The target is a Tsi6 family immunity protein from an unclassified Microbulbifer, or possibly one domain of it.

Target sequence: MNYSDVEDCADRALEAVVGLESKHGKSPVLESIKNQMIFVRDNARVGKNPVDELPDGKSFTFGILSSREFASPEELLVKEKLNRVARLLF

Starting nanobody, numbered sequentially along the chain: QVQLQESGGGLVQPGGSLRLSCAASGLSFFAVSMSWYRQAPGKERELVATTRYYSGATQYADSVKGRFTISRDNAKNTVSLQMNSLKPEDTAVYYCNLLVDDDLVLRDYWGQGTQVTVSS

This is the structural model for those sequences.
Amino acid sequence: MNYSDVEDCADRALEAVVGLESKHGKSPVLESIKNQMIFVRDNARVGKNPVDELPDGKSFTFGILSSREFASPEELLVKEKLNRVARLLF
Amino acid sequence: QVQLQESGGGLVQPGGSLRLSCAASGLSFFAVSMSWYRQAPGKERELVATTRYYSGATQYADSVKGRFTISRDNAKNTVSLQMNSLKPEDTAVYYCNLLVDDDLVLRDYWGQGTQVTVSS
Repeated sequence: MNYSDVEDCADRALEAVVGLESKHGKSPVLESIKNQMIFVRDNARVGKNPVDELPDGKSFTFGILSSREFASPEELLVKEKLNRVARLLF
Repeated sequence: QVQLQESGGGLVQPGGSLRLSCAASGLSFFAVSMSWYRQAPGKERELVATTRYYSGATQYADSVKGRFTISRDNAKNTVSLQMNSLKPEDTAVYYCNLLVDDDLVLRDYWGQGTQVTVSS
């Protein structure tokens, strides 16, 4: 795992999600995705594999959340950024 | 404890209309989507319509497009299905489904179902 790439990719995805939030307002979906990107970025920043740092029984859900909730052209661009994070993690 | 209460089913003639409603209570975590599924005797349960919590956008099974409309009231945690131009093929038990993300654990909740019968 390239931790610098994971950190950068997660940070860019986070900025994009914040952009959606500023335009469309806060939602539990956007808040969850933001918190997941912060978790990924912060663990990668200190050289920890974010997947290994999740508590037992939990999984990242940002892929399913964005797949089900994002549909507009702007949202699909953010979904692609999230997909890039997933490819680096898995 | 999450509970889903469906209502609005019944017997109707072909070409008629019904409006189903589903109210969610006991939510301590956020919903991802609310959906309607149906199951006819001897068949697998199938997705009918879904609504997304963030965007409010909707999706429909091809067999119901143009006839059914899903809508929601976020203040009341209620989702409805307006069913117009009903056909005998729409006869089924209709189930409300709530998908939630419980702190990175995805969970499905199901109502008990409401019978819709379309018959002459």

All structures and binding outcomes here are computed predictions, not measurements.

The first mutant pairs F30S in CDR1 with Y54N in CDR2. The binder's Phe30 rests on target Pro28, Val29 and Leu65, and its Tyr54 on Val29, Leu30, Glu69, Phe70 and Glu75. Predicted binding is essentially unchanged. Ser30 only grazes Pro28, but Asn54 hydrogen-bonds to target Ser27 and Glu75, perhaps offsetting the lost packing. The starting design remains the baseline.

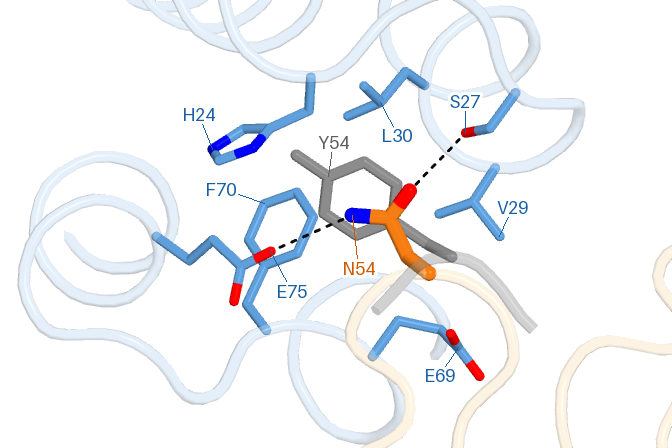
Y54N near target Ser27 and Glu75, with the old side chain gray, the new one orange and target residues blue. Each close-up shows one of several predicted models, with close polar atoms joined by dashes; the text counts only contacts that most of the models share.

L104S changes a CDR3 leucine that lies against target Gln36 and Lys58 and forms a backbone hydrogen bond with Ser59. Predicted affinity decreases, and the mutant has no reliable docking position. Serine is probably too small and polar to replace the leucine's packing.

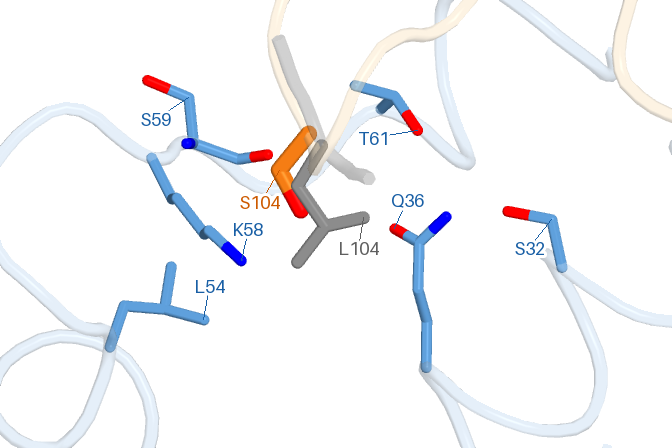
L104S overlaid on the earlier design's pose, near target Gln36, Lys58 and Ser59.

V105D and L106R alter the next two binder residues: Val105 skims target Gly57 and Lys58, while Leu106 sits against Thr61 and Ile64. This mutant is predicted to bind worse, and its placement is uncertain. A charge may suit the Ile64 patch poorly, though either swap could be responsible.

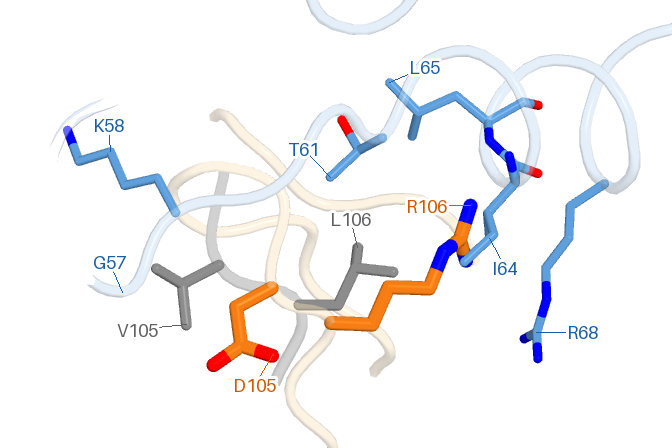
V105D and L106R overlaid on the earlier design's pose, near target Lys58, Thr61 and Ile64.

F30L and Y54M replace the binder rings that cover target Pro28 and Val29, and Leu30 and Phe70, respectively. Predicted affinity stays about level. The binder's Leu30 keeps only Pro28, while Met54 reaches target Leu30, Phe70 and Glu75 but loses the backbone hydrogen bond to Glu69. Flexible hydrophobic side chains seem adequate here, but neither is kept.

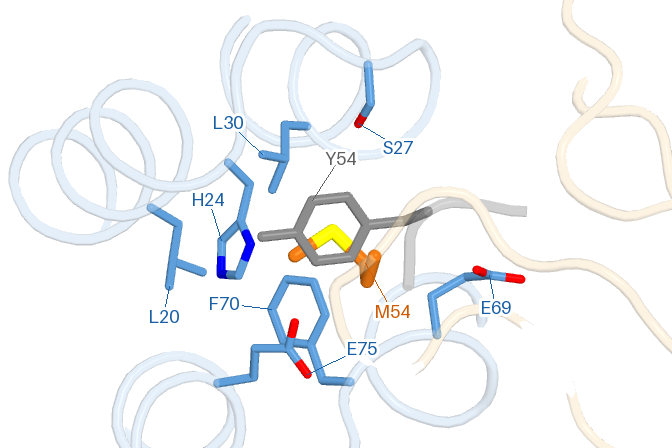
Y54M among target Leu30, Phe70 and Glu75.

V105W puts a large ring where the binder's valine hardly meets target Gly57 and Lys58. Predicted binding is weaker, with no dependable model of the complex. Such sparse contacts explain little, though the bulk might disturb CDR3.

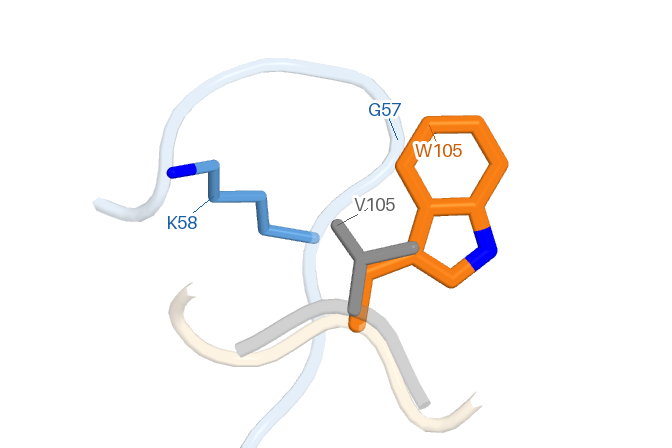
V105W beside target Gly57 and Lys58.

Y54F removes the hydroxyl from the binder ring lying by target Leu30 and Phe70, and L99I reshapes a CDR3 residue touching target Arg68. Predicted binding hardly moves. Ile99 still meets Arg68, and Phe54 adds target His24 to the tyrosine's contacts, while the binder's Phe30 loses Val29. Both swaps conserve much of the original chemistry, and the baseline stands.

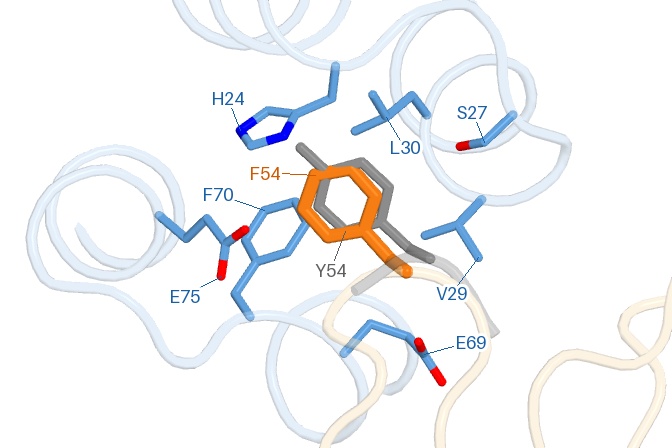
Y54F among target His24, Leu30 and Phe70.

Y54F returns alongside Y53R. Both original CDR2 tyrosines hydrogen-bond through their backbones to target Glu69, and Tyr54 also packs there. Predicted binding is improved, and this mutant becomes the baseline. Both bonds survive and Phe54 again reaches target His24, although the binder's Asp103 loses a backbone bond to Lys58. Arg53 may complement nearby acidic target residues, but it forms no salt bridge, and neither swap is isolated.

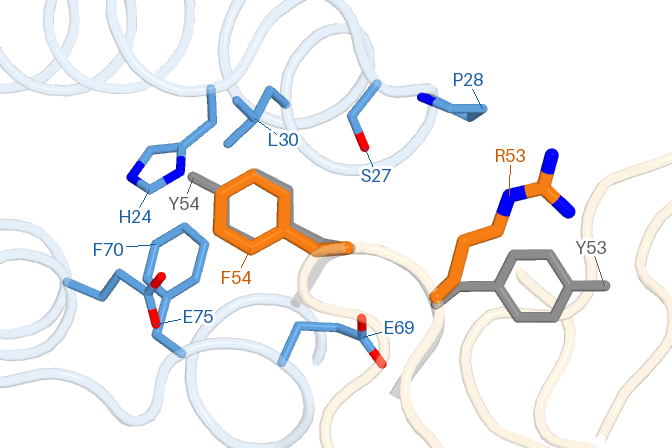
Y53R and Y54F near target His24, Glu69, Phe70 and Glu75.

D103S replaces the CDR3 aspartate that forms a salt bridge with target Lys58. The result is a predicted loss. Ser103 holds Lys58 only by a backbone hydrogen bond; elsewhere, binder Ser33 gains a bond to Arg68 and Asp101 slips off Leu65. The missing charge pair is the likely cost.

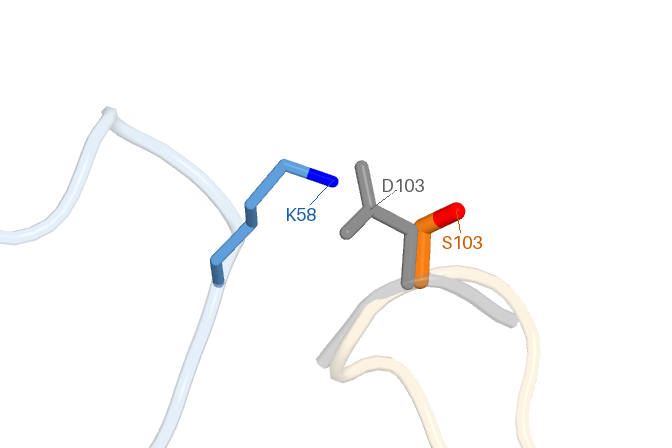
D103S beside target Lys58.

L104F and L106F enlarge both of these CDR3 leucines, one against target Gln36 and Lys58, the other against Thr61 and Ile64. Predicted affinity decreases sharply, and no trustworthy binding mode emerges. At least one site may lack room for a rigid ring.

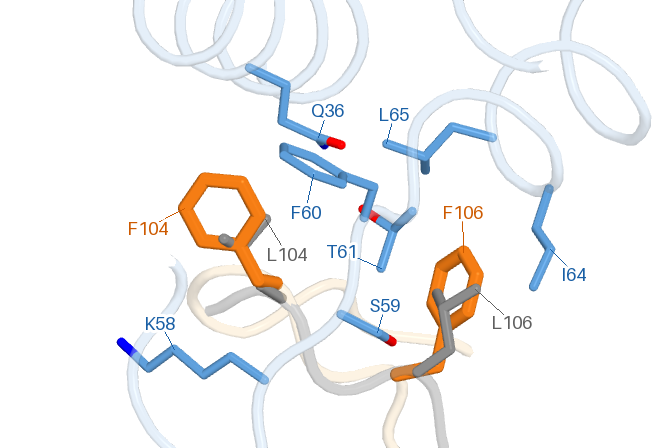
L104F and L106F near target Gln36, Lys58, Thr61 and Ile64.

The next mutant combines A31V and D101E. The binder's Ala31 has no lasting target contact, whereas its Asp101 hydrogen-bonds to target Ser32 and Thr61 and touches Leu65. It is predicted to bind better, and both swaps enter the baseline. Glu101 keeps both bonds but leaves Leu65, and Val31 stays off the target. Binder Ser33 now bonds to target Arg68, and Arg53 meets Val29. The longer acid may let the loops settle more favorably, though Val31 could contribute indirectly.

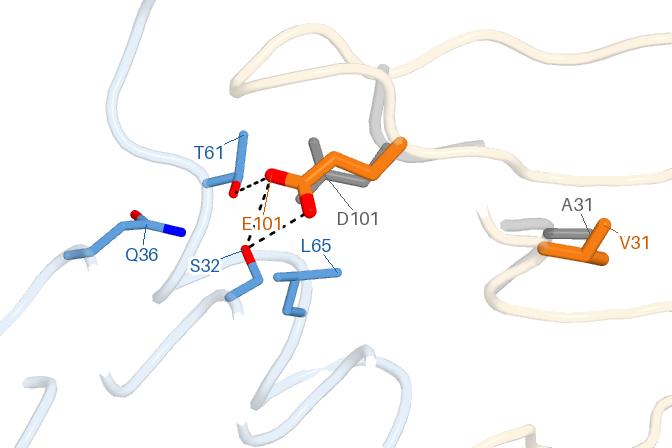
A31V and D101E, with target Ser32, Thr61 and Leu65.

F54I and L104E change the binder's ring against target His24, Leu30 and Phe70 and its leucine against Gln36 and Lys58. Predicted binding is much weaker, and the complex cannot be modelled with confidence. Either a poorly fitting branched side chain or a charge at a packing site could be the cause.

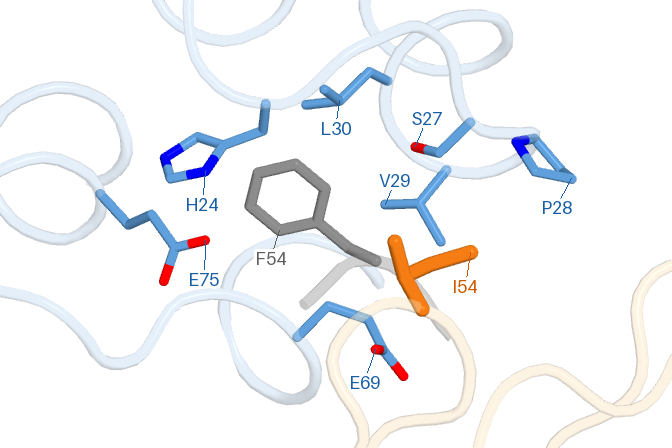
F54I near target His24, Leu30 and Glu69.

E101T shortens the binder residue that hydrogen-bonds to target Ser32 and Thr61. A large predicted loss follows, with no well-defined placement. Aspartate and glutamate can both bridge these hydroxyls, so threonine probably lacks the necessary reach or carboxylate.

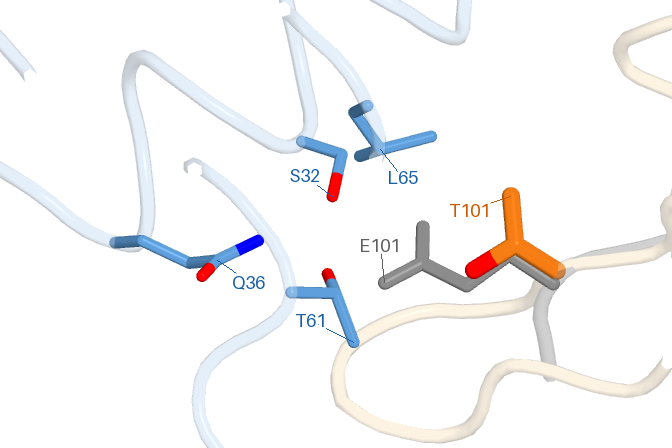
E101T near target Ser32 and Thr61.

F30L is now paired with F54Y. In the baseline, binder Phe30 covers target Pro28, Val29 and Ser32, and Phe54 contacts a patch including His24 and Glu75. Predicted binding is greatly reduced. Binder Leu30 retains only Pro28, and Tyr54 trades His24 for Ser27 and a hydrogen bond to Glu75. Binder Ser33 and Arg53 also lose their contacts with Arg68 and Val29. Both substituted residues were tolerated in earlier designs, so their effect seems to depend on their neighbors.

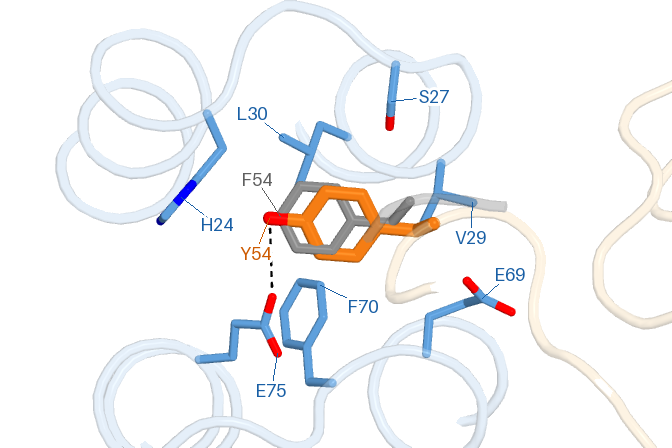
F54Y near target His24, Ser27 and Glu75.

V32M and S33N enlarge two CDR1 residues: Val32 nestles against target Leu65 and Glu69, and Ser33 hydrogen-bonds to Arg68. The mutant is predicted to bind far worse, and its orientation is unresolved. Space against this target helix may be tight.

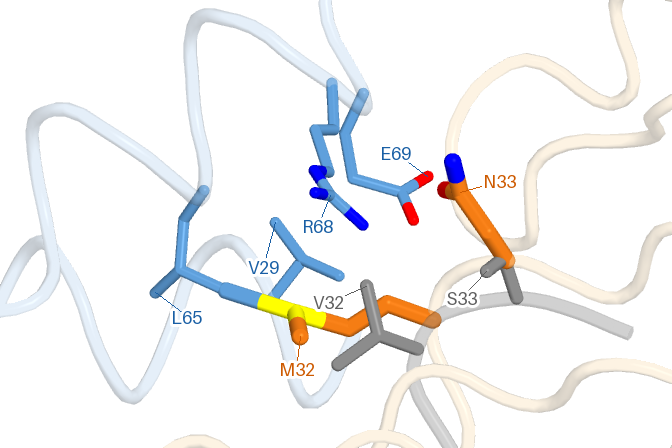
V32M and S33N facing target Leu65, Arg68 and Glu69.

F30Y adds a hydroxyl to the binder ring over target Pro28, Val29 and Ser32, while S33D makes the partner of target Arg68 acidic. Predicted affinity falls steeply, leaving no credible docked structure. A possible salt bridge is apparently not enough; either new polar group might be awkward to bury.

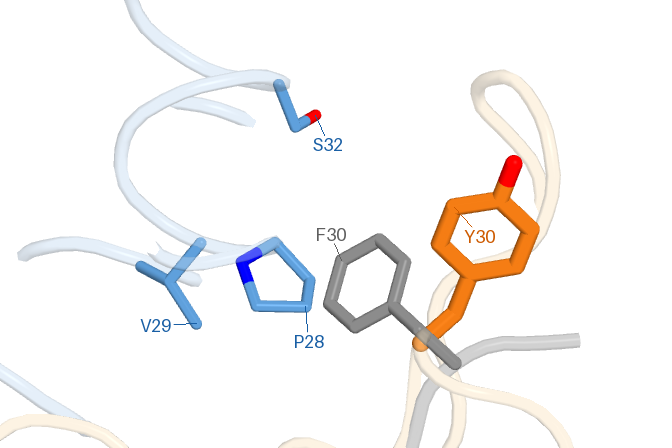
F30Y beside target Pro28, Val29 and Ser32.

F29G strips the side chain from a CDR1 residue with no persistent target contact. Predicted binding is stronger, and the swap joins the baseline. Gly29 makes no steady contact either, so the interface offers no direct explanation; added loop freedom is one possibility.

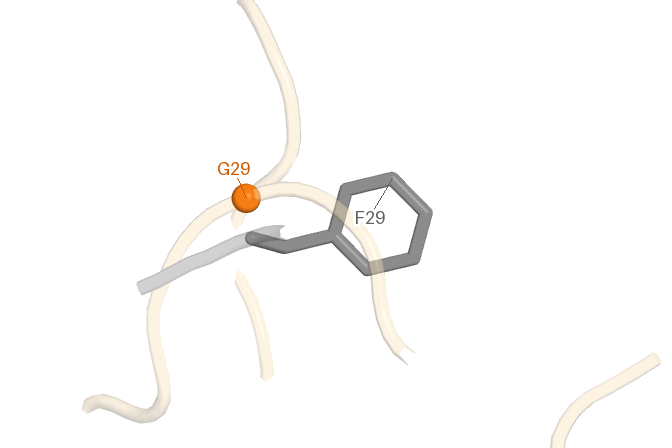
F29G, with no target residue close enough to be drawn.

L104E, this time alone, replaces the binder leucine lying against target Gln36 and Lys58. Predicted affinity decreases greatly. Glu104 keeps the Lys58 contact and the backbone bond to Ser59, but loses Gln36 and gains no salt bridge. Leucine's nonpolar shape probably matters more than charge here. This swap could also account for the predicted loss with F54I, whose own effect remains unknown.

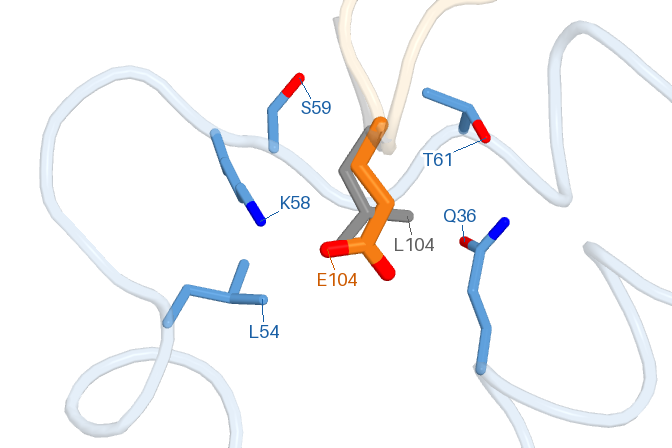
L104E near target Gln36, Lys58 and Ser59.

The best design overall carries F29G, A31V, Y53R, Y54F and D101E. It has a confidently modelled interface and is predicted to bind far better than the starting nanobody.

Final sequence: QVQLQESGGGLVQPGGSLRLSCAASGLSGFVVSMSWYRQAPGKERELVATTRRFSGATQYADSVKGRFTISRDNAKNTVSLQMNSLKPEDTAVYYCNLLVEDDLVLRDYWGQGTQVTVSS

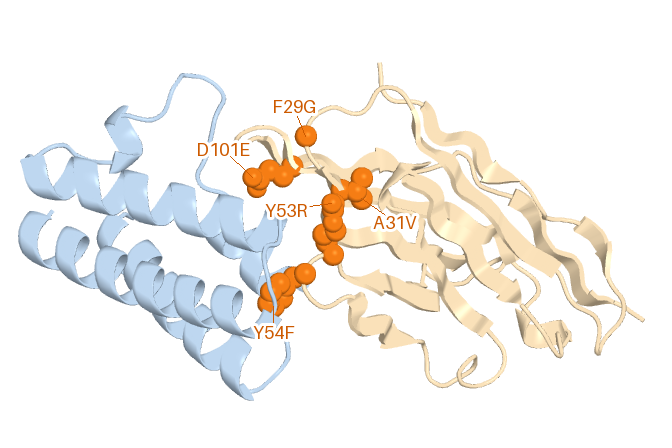
The final complex, with the target pale blue, the binder pale orange and side chains that differ from the start as orange spheres.

Against this target, the predictions favor a CDR3 with an acid at 101, for target Ser32 and Thr61, and another at 103, for Lys58. They favor leucine at 104 against Gln36 and Lys58, where serine and glutamate each reduce predicted binding, and keeping Val105 and Leu106, the latter on Thr61 and Ile64.

The binder's CDR2 grips the target around Arg68 and Glu69, with Arg52 bonding to the backbone of Arg68 and the backbone at 53 and 54 bonding to Glu69. Arg53 with Phe54 is the favored pair, although position 54 tolerates other side chains in some combinations. In CDR1, the predictions favor Phe30 over target Pro28 and Val29, compact residues at 32 and 33 facing Leu65, Arg68 and Glu69, and glycine at 29.

They disfavor threonine at binder position 101, extra bulk at 32–33 or 104–106, and acids introduced merely because a target lysine or arginine is near, though much of that evidence comes from paired swaps.